Designing a nanobody against the flagellar export chaperone FliS

The binder covers a helical surface of FliS from Bacillaceae, where leucine, alanine and tyrosine side chains form a nonpolar patch bordered by glutamates and arginines. Every structure and binding outcome here is a computer prediction, and none has been measured.

Target sequence: MDYQKVKGKYEEASVVTASNNEIIILMIQKALQNLEKAKIAIQICNLPEKNRLLNQVQQIVLELMTYVNMQTEEGKRVLALYDYINRRLIEANIEKSVLKVNEVEEYFMELLAAWKDVKKQHVKLKCSKE

Starting nanobody: EVQLVESGGGLVQPGGSLRLSCAASGFTFRIFFMAWFRQAPGKEREFVAESNRGGDTKYGASVVGRFTMSRDDSKNTVYLQMNSLRAEDTAVYYCAAPELLGLSGEYPYWGQGTLVTVSS

The two are predicted to dock like this:
Amino acid sequence: MDYQKVKGKYEEASVVTASNNEIIILMIQKALQNLEKAKIAIQICNLPEKNRLLNQVQQIVLELMTYVNMQTEEGKRVLALYDYINRRLIEANIEKSVLKVNEVEEYFMELLAAWKDVKKQHVKLKCSKE
Amino acid sequence: EVQLVESGGGLVQPGGSLRLSCAASGFTFRIFFMAWFRQAPGKEREFVAESNRGGDTKYGASVVGRFTMSRDDSKNTVYLQMNSLRAEDTAVYYCAAPELLGLSGEYPYWGQGTLVTVSS
């Protein structure tokens, strides 16, 4: 897509694209925060808190899916990963499994790193083109 | 560091079968997708198959219906079952993996390859 056309089209929505990347990063960070609290809730047998926290992470994943472009192979790959994460969250919740929460946490850590790297690349491209 | 090691290559007659393995080691939880490529002498590398931990699998047009990819997550290993082999399947077969999200479309992780020869 031509940068000038995208920039012009974004005069009302330009904040949405940059805001989308920042929103995605904030959502992943919130998921990580909730996963850590869910591990504590499991360890102290606070099952209602465990359910609340893990359900919130599932909702975060569902919302993350809404930002994915299904028309690209890269988008399809990201959706497959999010779908798998949700299935693992359901399993972790049912089994009260700190180990499965740890697995999901590792995926979110990698997602956070990858999305921060995408944002960094986007900023570099803007600077070099201008 | 992720390492990928292929095995199971060899000489096989046309119409025969062969099963390749690729074992991953290192930070294997970062490997959500694993793929098979092949390179015949004098040709460019060709996509063969890809699977993910969620059970989705896709195949290159030249091998669909004949090759089956599977995985054993307890061993961090993927397999390529190759049936109805033809002379044109002769190639070095490589195991490869993209980064977790695969946003670049690149495969930074590669095995050393295993040779498959289909010959009478």

Numbering is sequential along each chain and follows no antibody scheme. At the start, the binder's F32 in CDR1 lies against target A80, L81 and Y84. In CDR3, binder L100 meets target Y107 and E110, while binder L101 meets target L81, L111 and A114. In CDR2, binder E50 and K58 form salt bridges with target R77 and E73, respectively.

Each candidate is made from, and compared with, the best design so far, called the reference. All changes are in the binder.

1. Here G to S at position 102, in CDR3, keeps predicted binding about steady. Glycine grazes target E74 and R77, whereas serine grazes only E74. Elsewhere, binder R53 gains a hydrogen bond to target Y84 and binder Y107 loses one to target R77. A small side chain seems tolerated in this setting, but the starting design remains the reference.

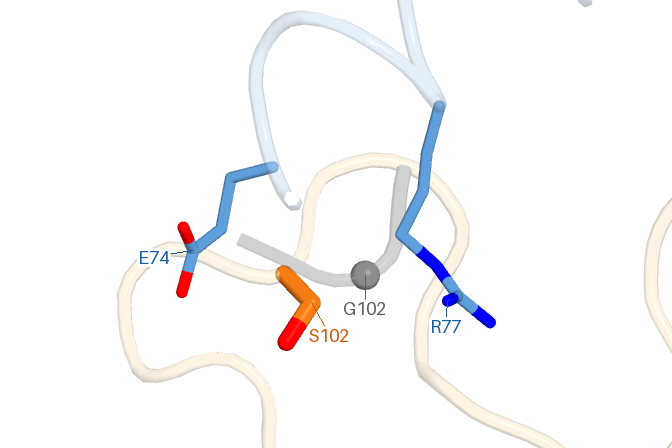
G to S at position 102 with target E74 and R77, showing the old side chain in gray, the new one in orange and target residues in blue. Dashes in these pictures mark polar contacts in a single prediction; a bond that most other predictions lack is treated as absent in the text.

2. Next is R to H at position 30, in CDR1. Predicted verdict: a gain. Arginine forms a salt bridge with target E110. The shorter histidine instead rests on target E103, hydrogen-bonds to target E106 and makes a backbone hydrogen bond with target Y107. This wider set of contacts may outweigh the lost ion pair. H30 is carried forward.

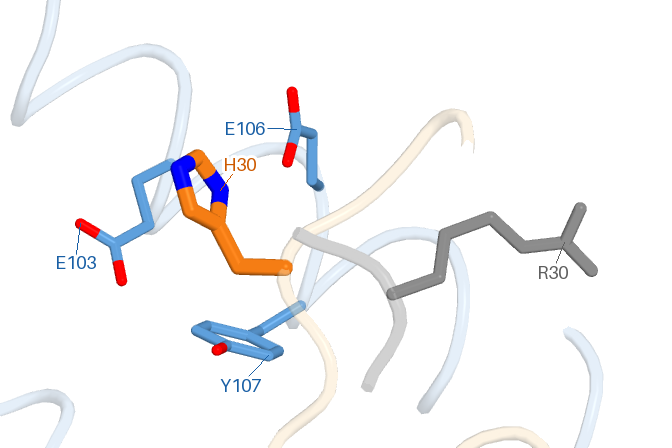
R to H at position 30 with target E103, E106 and Y107, the old binder overlaid on the new pose.

3. The variant with L to F at position 103 and Y to R at position 107, both in CDR3, loses much of its predicted affinity. In the reference, binder L103 sits against target E74 and binder Y107 brushes target R77. The candidate has no reliable placement on the target, so contacts cannot explain the loss.

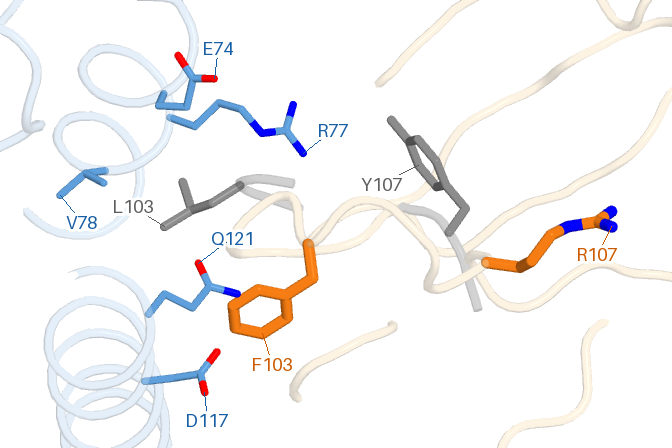
L to F at position 103 and Y to R at position 107, overlaid on the earlier pose near target E74, R77 and V78.

4. The outcome of L to F at position 103 alone is a predicted loss of binding. The ring leaves leucine's partner, target E74, for target V78 and V123. These nonpolar contacts look reasonable and do not account for the result. The milder loss suggests that arginine at binder position 107 adds to the damage in candidate 3.

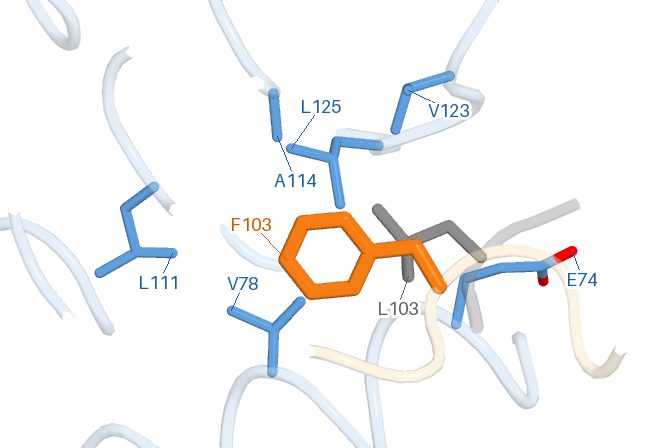
L to F at position 103, with target residues including E74, V78 and V123.

5. Predicted affinity for F to D at position 33, in CDR1, with N to F at position 52, in CDR2: badly compromised. Binder D33 replaces ring packing on target R77 with a salt bridge. Binder F52 also leans on R77, where asparagine only skims target A80. The binder shifts, and its H30 loses target E103, E106 and Y107. A new charge pair apparently cannot offset this rearrangement, though neither change can be blamed alone.

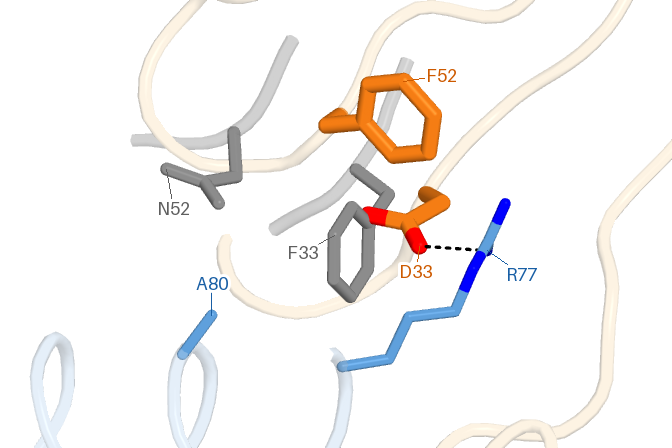
F to D at position 33 and N to F at position 52, with target R77 and A80.

6. Here F to R at position 29, in CDR1, with E to R at position 106, in CDR3, raises predicted binding. Binder F29 hardly reaches target E106, whereas R29 forms a salt bridge with target E110. Binder L101 also gains a backbone hydrogen bond to E110. Binder position 106 has no stable contact before or after. The salt bridge is the visible explanation, but the charge reversal could also suit this acidic surface from a distance. Both changes enter the reference.

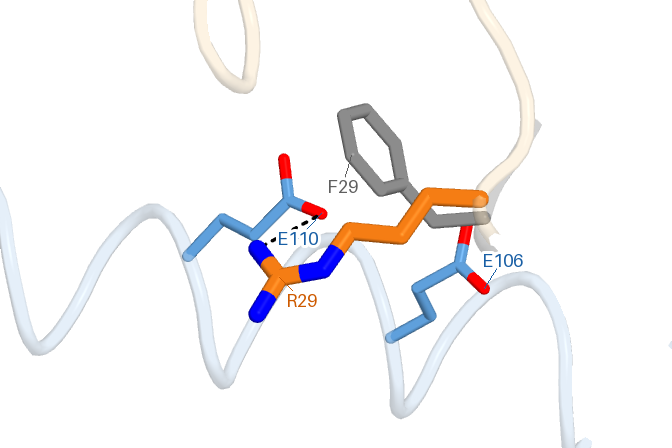
F to R at position 29, with target E106 and E110.

7. L to F at position 103 is now tried on this reference. Predicted verdict: a large loss. Leucine here nestles against target R77 and V78, while phenylalanine only grazes target E74. The pose moves, and binder L101 gives up target L81, Y107 and its E110 hydrogen bond for A114 and W115. The larger, more rigid side chain probably fits this loop poorly.

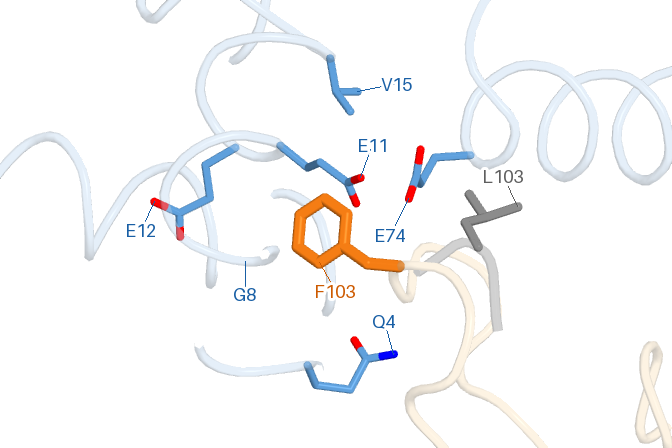
L to F at position 103 with target E11, V15 and E74 among others, the old binder overlaid on the new pose.

8. The variant with G to P at position 102 loses predicted affinity sharply. In this reference, glycine makes a backbone hydrogen bond to target R77. Proline contacts target V118 instead, and binder L101 loses its hold on target L81 and Y107. Proline restricts the backbone and lacks an amide hydrogen, so it may prevent the loop from taking its former shape.

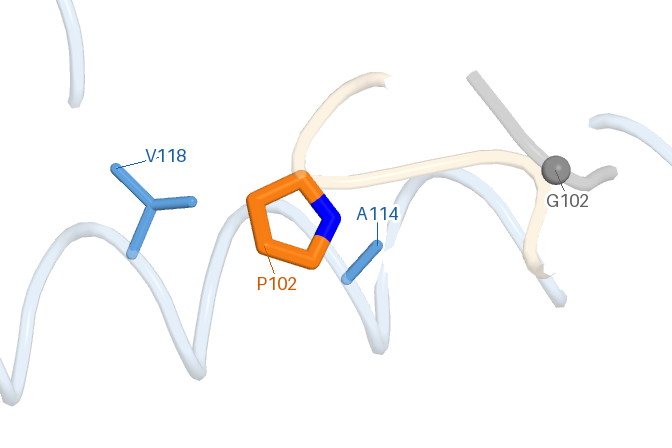
G to P at position 102 with target A114 and V118, the old binder overlaid on the new pose.

9. The outcome of G to D at position 102 is a large predicted loss of binding. Aspartate gives up the backbone bond to target R77 and merely brushes target E74, another acid. Binder L101 is again displaced. Since serine is tolerated in the starting design, this position may need something small, uncharged and flexible.

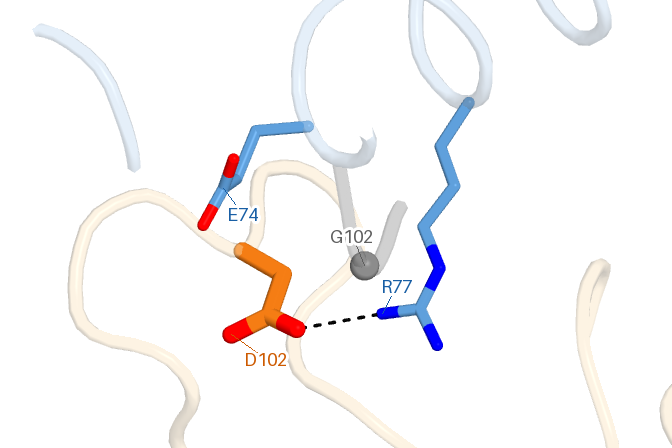
G to D at position 102 with target E74 and R77, the old binder overlaid on the new pose.

10. Predicted affinity for G to P at position 102 with L to F at position 103: severely compromised. Binder F103 keeps target R77 but loses V78, and proline forfeits the backbone bond to R77. Binder L101 slips from target L81 and Y107 toward A114. Neither change rescues the other.

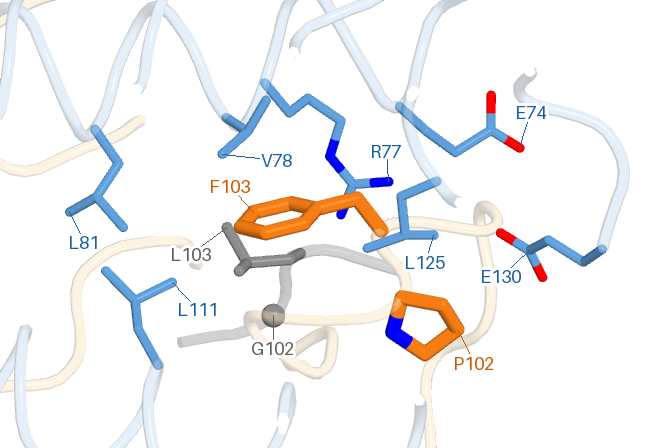
G to P at position 102 and L to F at position 103, with target residues including E74, R77, V78 and L81.

11. Here F to R at position 33 greatly lowers predicted binding. Arginine still lies against target R77, but it places a positive charge where phenylalanine offers a neutral ring. Binder E50 loses its salt bridge to R77, and binder G102 its backbone bond. Repulsion is the likely cause.

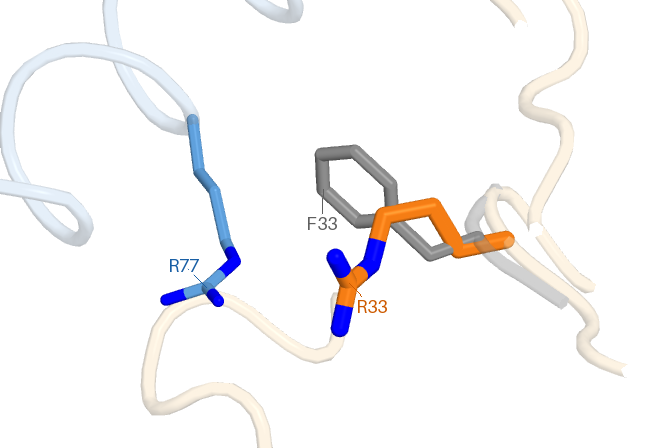
F to R at position 33, with target R77.

12. Next is R to H at position 53, in CDR2. Predicted verdict: a large loss. Histidine preserves the packing against target Y84 but loses arginine's salt bridge to target E103 and hydrogen bond to target Y107. Arginine's reach and charge appear to be worth the cost of sitting near the positive target R88.

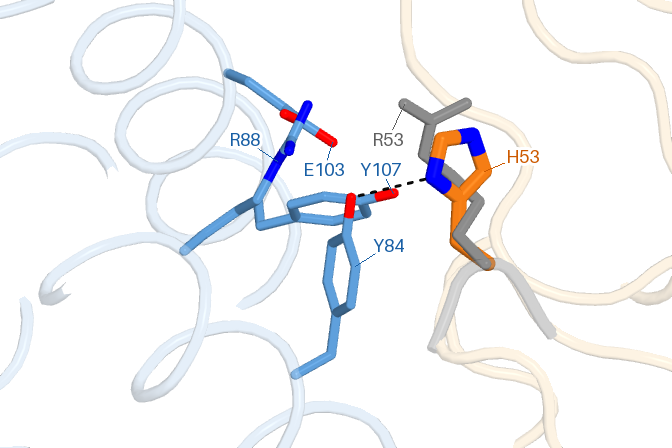
R to H at position 53, with target Y84, R88, E103 and Y107.

13. The variant with L to F at position 103 and G to S at position 105, both in CDR3, loses predicted affinity. The ring leaves target R77 and lies against V78, L111 and A114. Binder position 105 trades a faint contact with target R77 for one with E74. Binder L101 loses its backbone bond to target E110, so the added nonpolar contact may come at the expense of the loop's fit.

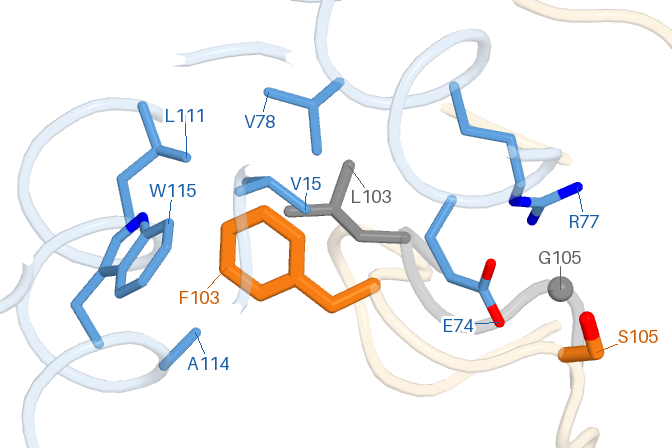
L to F at position 103 and G to S at position 105, with target residues including E74, R77, V78, L111 and A114.

14. The outcome of F to Y at position 33 with L to F at position 100 is a predicted gain in binding. Tyrosine keeps a ring against target R77 and adds a hydrogen bond to that residue's backbone. Binder L100 rests only on target E110, whereas F100 spans target L81, Y107, E110 and L111. Binder L101 exchanges target Y107 and E110 for V78 and a backbone bond to R77. Both changes plausibly help, but neither is tested alone. The pair joins the reference.

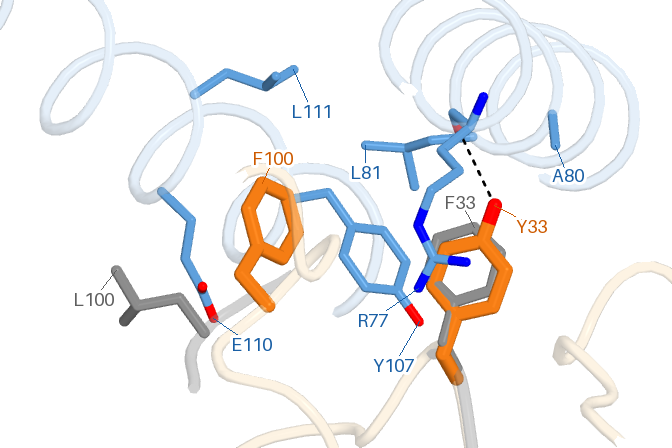
F to Y at position 33 and L to F at position 100, with target R77, A80, L81, Y107, E110 and L111.

15. Predicted affinity for G to P at position 102 with G to R at position 105: heavily compromised. Proline skims target E74 and V78 in place of R77. Arginine just reaches target E73 and R77 from a position with no stable contact before. Binder L101 loses target V78 and its bond to R77, suggesting that replacing these flexible glycines distorts the loop.

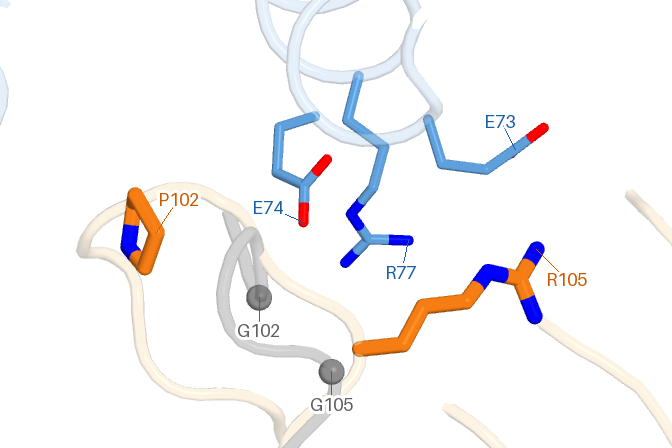
G to P at position 102 and G to R at position 105 with target E73, E74 and R77, the old binder overlaid on the new pose.

16. Here F to T at position 32 with N to T at position 52 lowers predicted binding steeply. In the reference, binder F32 covers target A80, L81, Y84 and Y107, while binder N52 scarcely meets A80. No dependable pose emerges for the candidate. Losing the central ring is the likelier cause, although the changes are not separated.

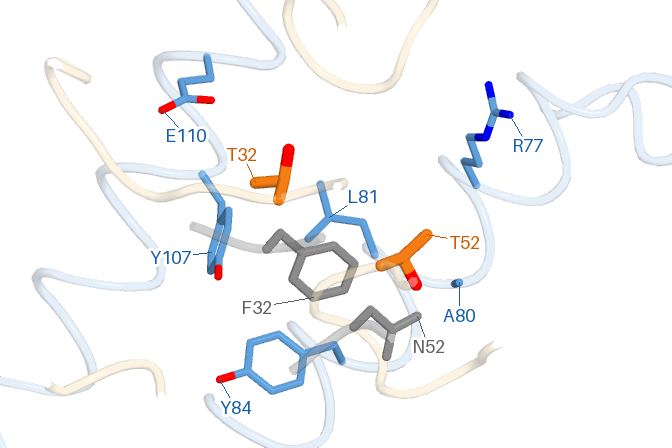
F to T at position 32 and N to T at position 52, with target residues including A80, L81, Y84 and Y107.

17. Y to R at position 33 is paired with G to L at position 102. Predicted verdict: a large loss. Arginine drops tyrosine's hydrogen bond and sets like charges together at target R77, echoing candidate 11. Leucine makes no lasting contact where glycine grazes R77. Binder F32 loses target A80, and binder F100 loses target L81 and Y107, so the disturbance seems to spread into the nonpolar patch.

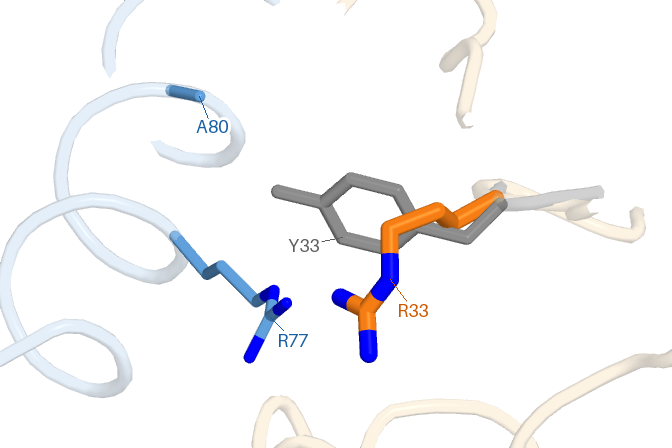
Y to R at position 33, with target R77 and A80.

The best design overall is candidate 14, which has a confidently modelled interface and is predicted to bind far better than the start. It carries F to R at position 29, R to H at 30, F to Y at 33, L to F at 100 and E to R at 106.

Final nanobody: EVQLVESGGGLVQPGGSLRLSCAASGFTRHIFYMAWFRQAPGKEREFVAESNRGGDTKYGASVVGRFTMSRDDSKNTVYLQMNSLRAEDTAVYYCAAPEFLGLSGRYPYWGQGTLVTVSS

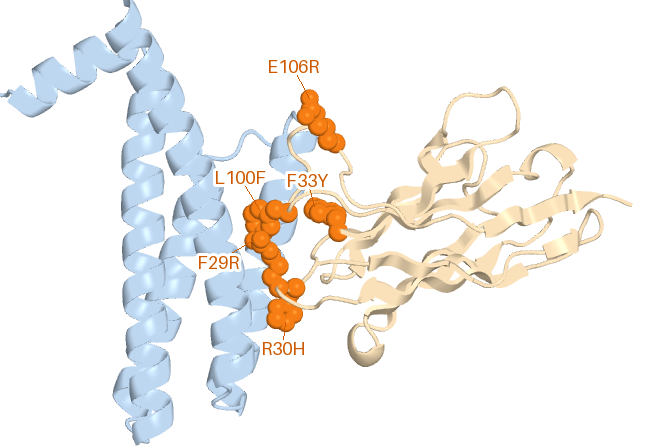
The final complex, with the target in pale blue, the binder in pale orange and side chains that differ from the start as orange spheres.

The predictions favor an aromatic center with matched polar edges. Binder F32 and F100 cover the patch around target L81 and Y107. Target R77 is best met by a neutral ring at binder position 33, with binder E50 supplying the opposite charge and binder L101 and L103 covering neighboring target V78. At the acidic edges, binder R29, R53 and K58 pair with target E110, E103 and E73, respectively, while binder H30 hydrogen-bonds to target E106.

In the binder, the predictions disfavor arginine at position 33, histidine at 53, proline or aspartate at 102, and phenylalanine at 103. Removing the ring at 32 also looks costly, though that evidence comes from a paired change. Beside target R77 and V78, they favor keeping a small, flexible residue at binder position 102 and leucine at 103.